The target was a bacterial protein of the HicB family, a predicted nuclease of the RNase H fold.

Target sequence: MNSYLHYKDYIGSVVFSEDDEVFHGKVIGIKDLLSFEGDSVSALIEDFHDAIDEYLEYCNENGKKPEKPFKGSFNVRIQPDLHRAAALAASASGKTLNAFVEDAIRLNIINTEQQ

Starting minibinder sequence: SEEIKEYILRKLAQAKYLVRSTAETIIDEYHKKYGADGEETPEFIRAVNAPRRFLLSILDRLIEIVKQ

Predicted complex (target, then binder):
């Protein structure tokens, strides 16, 4: 089980750096690149909160809408033949391509968890 | 005034965001350019992170001064 931090709907992943003797973290699930770190659990959590609050303030002051992680929309690039086959299979099944892909992702996740 | 103090604090928070974002952008560009066939060098990472830590510490000190 990976350890994650949560604050204001943002998620931070954490790794320990033995060479630098710090916990190093990154905000995941958004395109903006944000990191945080701390040499103790308390310092790490405080820096994570600071990083998020600073990001939100930057967005507010610059008219930028803050990115939220895992909104259910993302871009994928797949082989053209697979794209065509998926579109045709979705149509044959009476589904949108989005619905077909979501069902396929769900099934794949279930299969992975069972293995 | 409290309005001026709040304005300055917001600008300092924005500056801290930019320091963090720039450091991570430099590392990300390095990994994209050399990550598949190169090795992450501890010297490069430290060279980016040392100025980041220094600049954040200065900005934190300025924030504390403004709050006084």
């Amino acid at each position: 089980m990976n350890s994650y931090l949560h604050y204001k709907d943002y998620i931070g992943s954490v790794v320990f750096s033995e060479d630098d003797e710090v916990f190093h973290g990154k905000v995941i699930g958004i395109k903006d690149l944000l990191s945080f770190e701390g040499d103790s659990v308390s310092a790490l959590i405080e820096d994570f909160h600071d990083a998020i609050d600073e990001y939100l303030e930057y967005c507010n002051e610059n008219g930028k809408k803050p990115e939220k992680p895992f909104k259910g929309s993302f871009n994928v690039r797949i082989q053209p033949d697979l794209h065509r086959a998926a579109a045709l299979a979705a149509s044959a099944s009476g589904k949108t391509l989005n619905a077909f892909v979501e069902d396929a992702i769900r099934l794949n996740i279930i299969n992975t968890e069972q293995q | 005034s409290e309005e001026i103090k709040e304005y300055i604090l917001r600008k300092l928070a924005q500056a801290k965001y930019l320091v963090r974002s720039t450091a991570e952008t430099i590392i990300d560009e390095y990994h994209k350019k050399y990550g598949a066939d190169g090795e992450e060098t501890p010297e490069f990472i430290r060279a980016v992170n040392a100025p980041r830590r220094f600049l954040l510490s200065i900005l934190d000190r300025l924030i504390e001064i403004v709050k006084q």

Every structure and binding effect described here was computed, not measured.

We begin with a design that changed the binder's tyrosine 17 to phenylalanine and arginine 20 to lysine. Predicted affinity decreased. Phe17 kept tyrosine's packing against the target's Leu34, Glu54, Tyr55 and Tyr58. Lys20 still formed salt bridges with target Asp47 and Glu54, but lacked arginine's hydrogen bond to the Ser35 backbone and its contact with Ala51. That suggested a cost at position 20, although the substitutions were not separated. The starting design stayed in place.

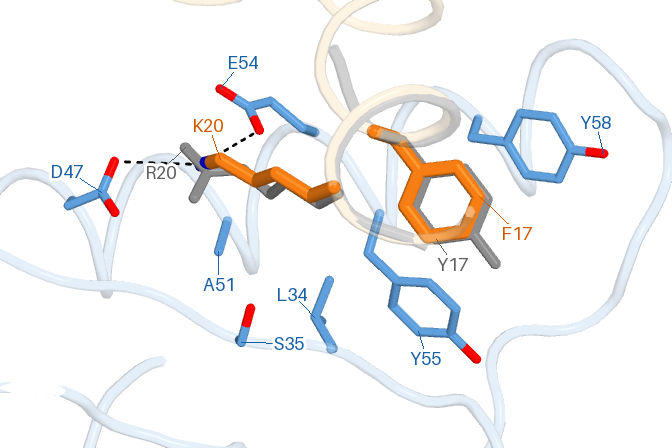
Tyrosine 17 to phenylalanine and arginine 20 to lysine, with old side chains gray, new ones orange and target residues, including Ser35, Glu54 and Tyr58, blue. Dashes in these pictures mark polar contacts in a single prediction; the text goes by what most predictions agree on, which may be fewer bonds.

Changing alanine 13 to glutamine was predicted to impair binding, and the substitution was dropped. Ala13, on the binder's first helix, had rested against the target's Glu57. The variant could not be placed reliably, so crowding by the longer side chain was only a possible explanation.

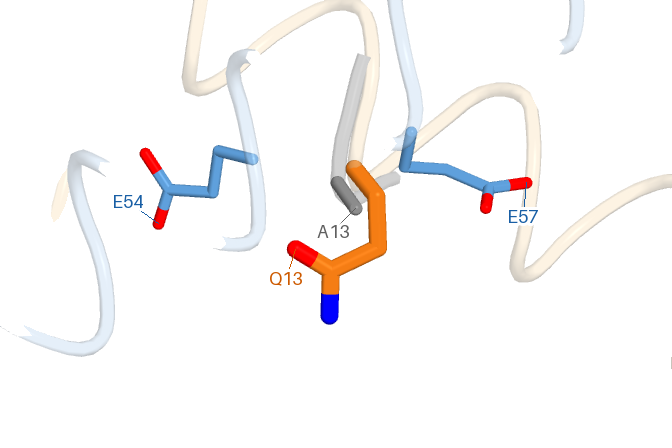
Alanine 13 to glutamine, with target Glu54 and Glu57.

The next design changed serine 21 to asparagine, and it came out ahead in the prediction. Ser21 had only grazed the target's Leu33, whereas Asn21 hydrogen-bonded to that residue's backbone, probably because its amide reached farther than serine's hydroxyl. The binder's Tyr17 also gained a hydrogen bond to target Asp32. This became the best design so far.

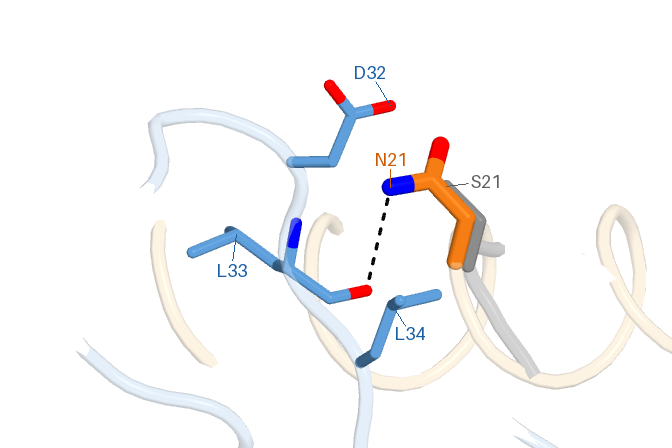
Serine 21 to asparagine, with target Asp32, Leu33 and Leu34.

On that background, arginine 20 to serine together with asparagine 21 to glutamine was computed to be strongly unfavorable. No dependable model of the complex emerged. Serine had neither the charge nor the length with which Arg20 had engaged target Asp47 and Glu54, and glutamine may have overshot the Leu33 backbone. Either could have contributed, and neither was kept.

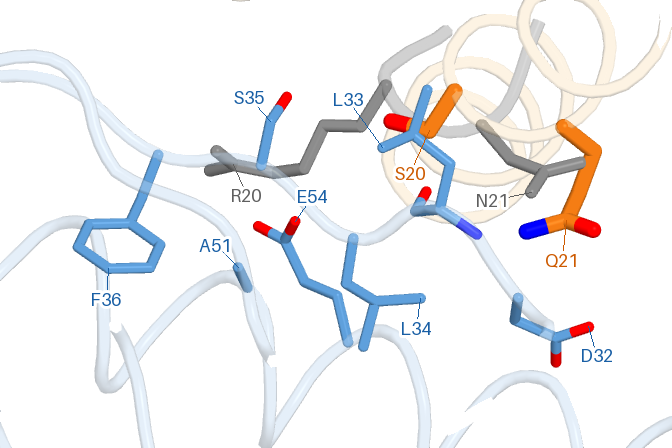
Arginine 20 to serine and asparagine 21 to glutamine, with target residues including Leu33, Ser35 and Glu54.

Isoleucine 8 to leucine left predicted affinity about the same. Neither side chain made a lasting contact with the target, which fitted a neutral exchange of similar hydrophobic residues, although the binder's Arg46 lost its salt bridge to target Asp20. The best design so far retained Ile8.

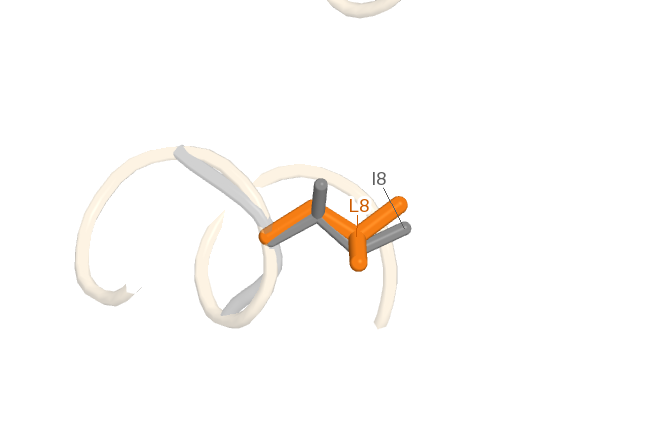
Isoleucine 8 to leucine, with no target residue near enough to be drawn.

Arginine 10 to valine was expected to hurt binding. Arg10 had lain against the target's Glu57 and formed salt bridges with Glu57 and Glu61. Valine still touched those glutamates but offered no positive charge, so packing alone was apparently a poor replacement beside this acidic stretch of helix. Arg10 stayed.

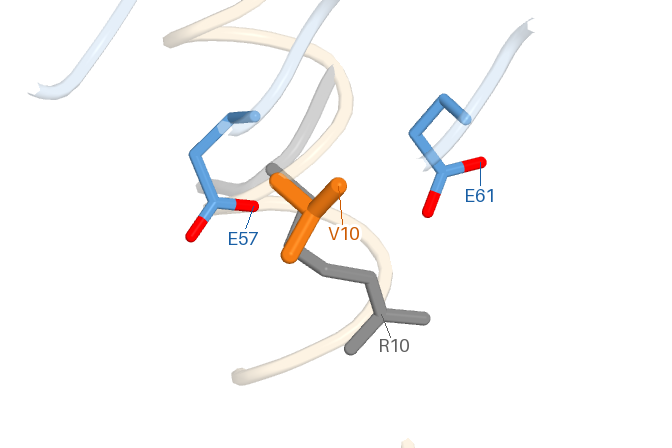
Arginine 10 to valine, with target Glu57 and Glu61.

Another design combined arginine 10 to tyrosine with arginine 20 to lysine. It came out far behind in the prediction and was set aside. With its position on the target uncertain, only the old contacts offered clues. Tyrosine could not supply Arg10's salt bridges to target Glu57 and Glu61, and lysine lacked the broad guanidinium group that suited Arg20's mix of acidic and backbone partners.

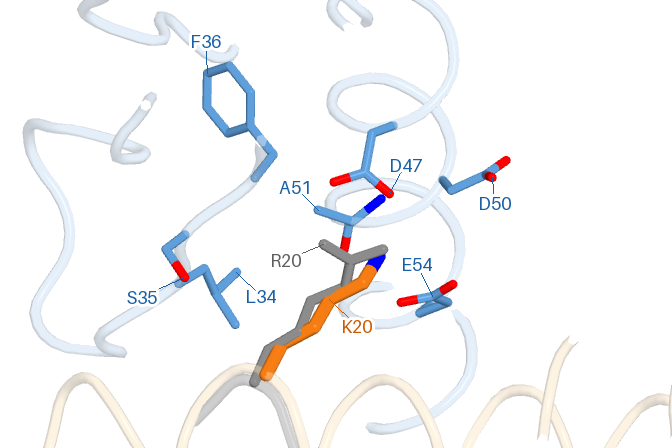
Arginine 20 to lysine, with the variant laid onto the earlier design's pose near target Ser35, Asp47 and Glu54.

With tyrosine 17 to methionine and threonine 25 to tyrosine, predicted affinity decreased sharply, and both were discarded. The model gave no trustworthy arrangement for the complex. Methionine removed the ring that had lain against target Tyr55 and Tyr58, along with the hydroxyl suited to Asp32. Tyr25 added bulk where threonine had only brushed target Leu33. The loss could not be assigned to either alone.

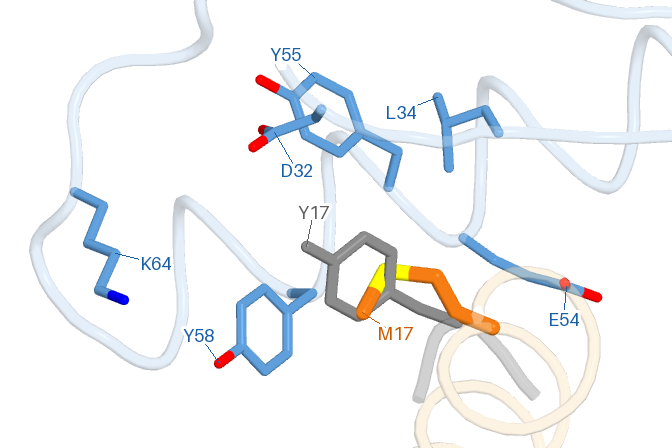
Tyrosine 17 to methionine, with target residues including Asp32, Leu34, Tyr55 and Tyr58.

Pairing isoleucine 8 to leucine with isoleucine 45 to valine was predicted to improve binding, and both entered the best design so far. Neither position held a steady contact with the target before or after, so the contacts did not explain the gain. Since Leu8 alone had been neutral, the comparison pointed to Val45, on the binder's second helix, acting by itself or with Leu8.

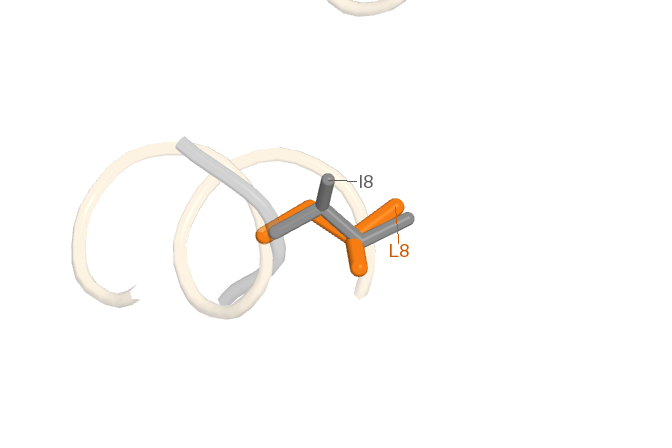
Isoleucine 8 to leucine, with no target residue within drawing range.

Threonine 25 to phenylalanine was computed to be highly unfavorable, so Thr25 remained. Old and new side chains alike made only glancing contact with target Leu33, while the binder's Glu24 lost its packing against target Leu34. The large ring may have disturbed its neighbors, but these small changes did not account for so large a drop.

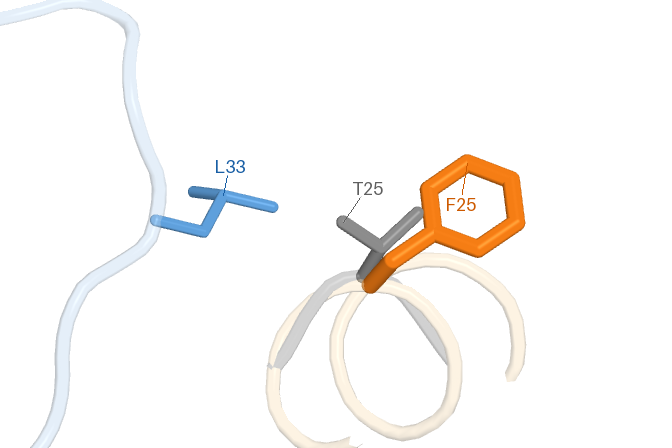
Threonine 25 to phenylalanine, with target Leu33.

Arginine 20 to lysine, now on its own, came out behind in the prediction. Lys20 preserved the salt bridges to target Asp47 and Glu54 and touched Leu34, but gave up the Ser35 backbone hydrogen bond and the contact with Ala51. Other contacts shifted too, including loss of the hydrogen bond from binder Gln14 to target Asn62. Arginine's shape and hydrogen bonding seemed to matter beyond its charge, and it was retained.

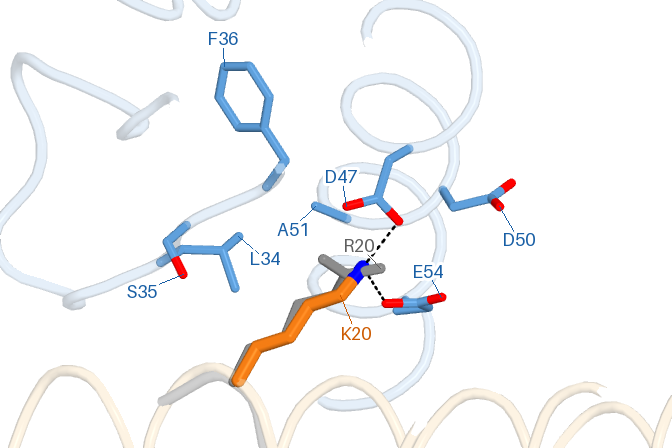
Arginine 20 to lysine, with target residues including Leu34, Ser35, Asp47 and Glu54.

Tyrosine 17 to arginine was expected to hurt binding severely and was not adopted. The variant found no reliable placement. Although the target offered acidic residues nearby, a flexible, charged side chain was probably a poor substitute for a ring nestled against its Leu34, Tyr55 and Tyr58.

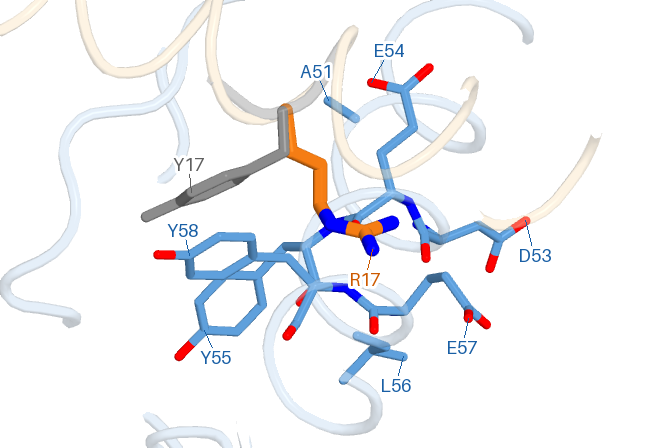
Tyrosine 17 to arginine, with the variant laid onto the earlier design's pose near target Glu54, Tyr55 and Tyr58.

Tyrosine 17 to glutamine, combined with aspartate 28 to glutamate, was predicted to impair binding greatly. The binder was modelled in a different position, where Gln17 merely skimmed target Asp20. Glu28 had no stable partner, whereas Asp28 had leaned on target Leu33. Losing the aromatic ring may have unseated the binder, though this design did not isolate that effect. Neither substitution went forward.

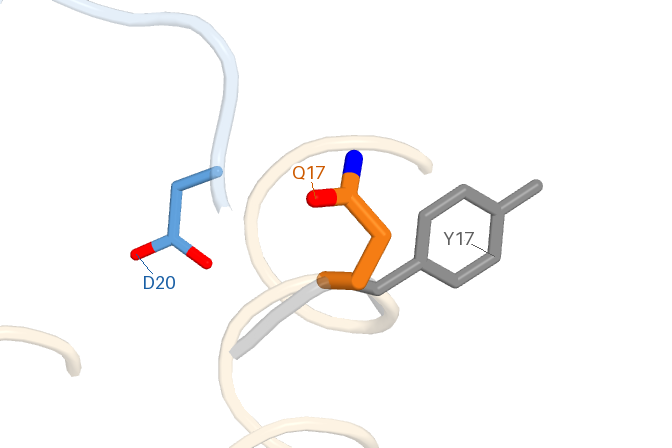
Tyrosine 17 to glutamine, with the old binder laid onto the new pose near target Asp20.

With glutamine 14 to valine, predicted affinity increased. Gln14 had packed against target Tyr58 and Glu61 and hydrogen-bonded to Asn62. Val14 gave up that bond but extended the packing to target Glu57. A compact nonpolar group plausibly suited the tyrosine ring and the carbon stems of the glutamates. The gain came even though binder Arg10 lost its salt bridge to target Glu57, and binder Leu18 its contact with target Tyr58. Val14 joined the best design so far.

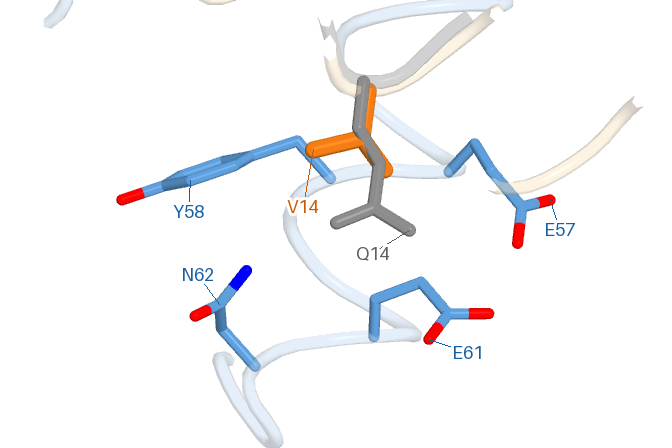
Glutamine 14 to valine, with target Glu57, Tyr58, Glu61 and Asn62.

A design carrying arginine 20 to asparagine and glutamate 24 to isoleucine came out far behind in the prediction. Asn20 scarcely reached target Glu54, and arginine's salt bridges and backbone hydrogen bond were gone. Ile24 maintained the packing against target Leu33, Leu34 and Ser35 but could not hydrogen-bond to Ser35 as glutamate had. These combined polar losses were the likely cause, and Arg20 and Glu24 were kept.

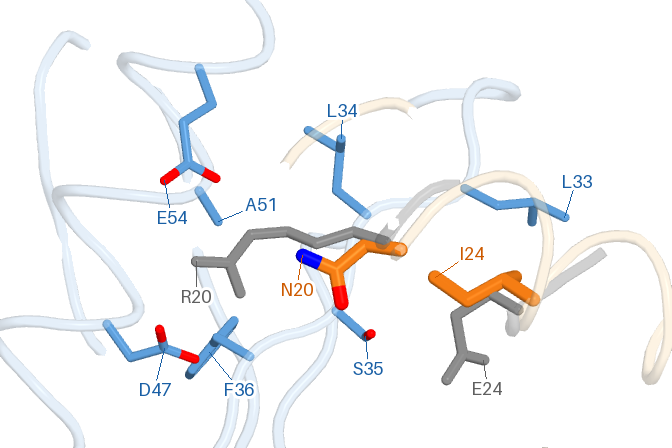
Arginine 20 to asparagine and glutamate 24 to isoleucine, with target residues including Leu33, Ser35, Asp47 and Glu54.

Arginine 10 to valine plus lysine 16 to isoleucine was computed to be very unfavorable and was left behind. Arg10 had formed a salt bridge with target Glu61, and Lys16 with target Glu54. The new complex was too uncertain to interpret, but removing positive charges that faced an acidic helix offered a reasonable explanation.

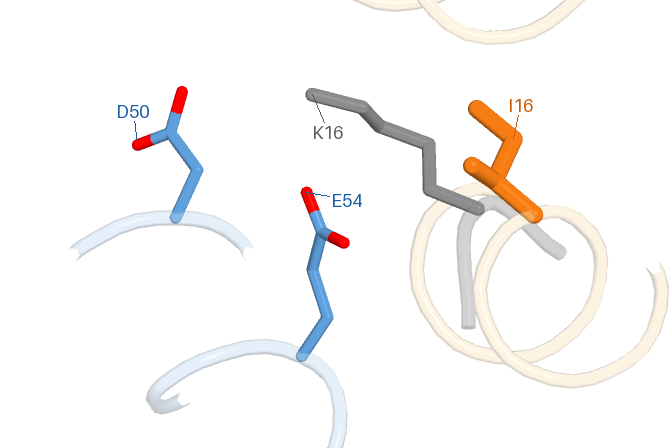
Lysine 16 to isoleucine, with the variant laid onto the earlier design's pose near target Asp50 and Glu54.

Lysine 16 to asparagine with tyrosine 17 to tryptophan decreased predicted affinity steeply. Asn16 traded the salt bridge to target Glu54 for a hydrogen bond. Trp17 still lay against target Glu54, Tyr55 and Tyr58, but lost the contact with Leu34 and the hydrogen bond to Asp32. The binder's Asp60 also came close to target Glu54, possibly adding repulsion. Any of these could have mattered, and both substitutions were dropped.

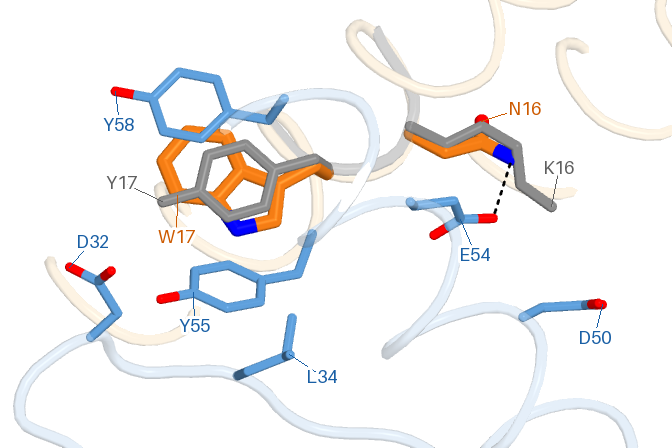
Lysine 16 to asparagine and tyrosine 17 to tryptophan, with target residues including Asp32, Leu34, Glu54 and Tyr58.

Tyrosine 17 to lysine was predicted to impair binding by a wide margin, so Tyr17 stayed. The binder settled into another arrangement, in which Lys17 had no persistent contact with the target. As with arginine, a positive charge apparently could not replace tyrosine's aromatic packing and its hydrogen bond to target Asp32.

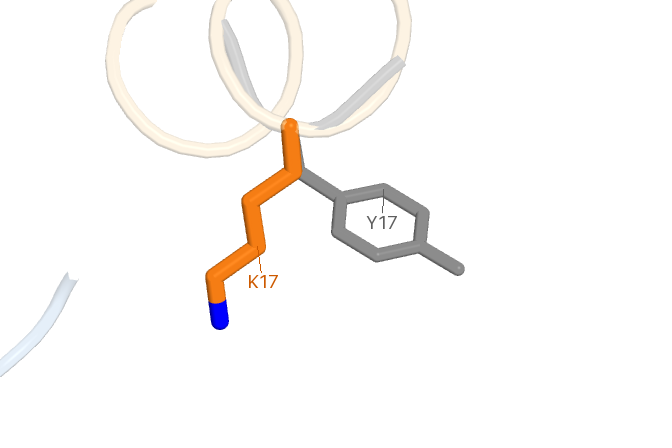
Tyrosine 17 to lysine, with the old binder laid onto the new pose and no target residue close enough to be drawn.

The best design overall carried isoleucine 8 to leucine, glutamine 14 to valine, serine 21 to asparagine and isoleucine 45 to valine. It came out far ahead of the starting design in the prediction, and its interface was modelled with confidence.

Its sequence was: SEEIKEYLLRKLAVAKYLVRNTAETIIDEYHKKYGADGEETPEFVRAVNAPRRFLLSILDRLIEIVKQ

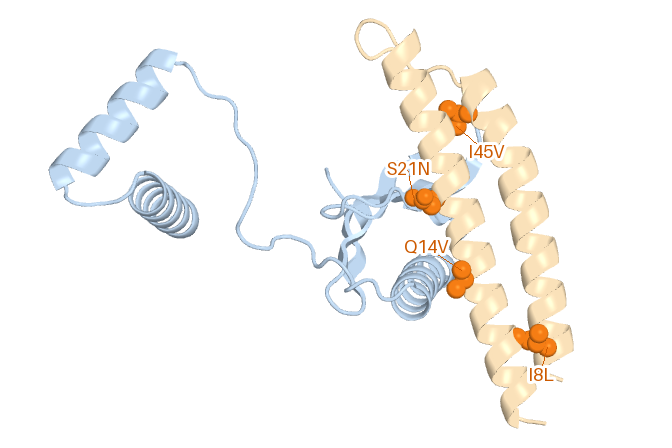
The whole final complex, with the target pale blue, the binder pale orange and side chains that differ from the start shown as orange spheres.

So what did this target want from a binder? The predictions favored an interface carried by the binder's first helix and centered on Tyr17 and Arg20. Tyrosine offered a ring to the target's Leu34, Tyr55 and Tyr58 and a hydrogen bond to its Asp32. Arginine linked the target's Asp47 and Glu54 with its Ser35 backbone, a role lysine only partly filled.

Along the target's acidic helix, the predictions favored positive charge at binder position 10 and probably 16, which was never changed alone, with small alanine at 13 and nonpolar valine at 14. Beside the target's loop and strand, they favored Asn21 for reaching the backbone. The binder's Glu24 hydrogen-bonded to target Ser35, and arginines on its second helix paired with target Asp20 and Glu37, though their separate contributions were not tested. Val45 with Leu8 was favored without any steady target contact.

The changes to avoid, according to these predictions, were replacing the binder's Tyr17 or Arg20, stripping away positive charges opposite the target's glutamates, lengthening position 13 to glutamine, and putting a bulky aromatic ring at position 25.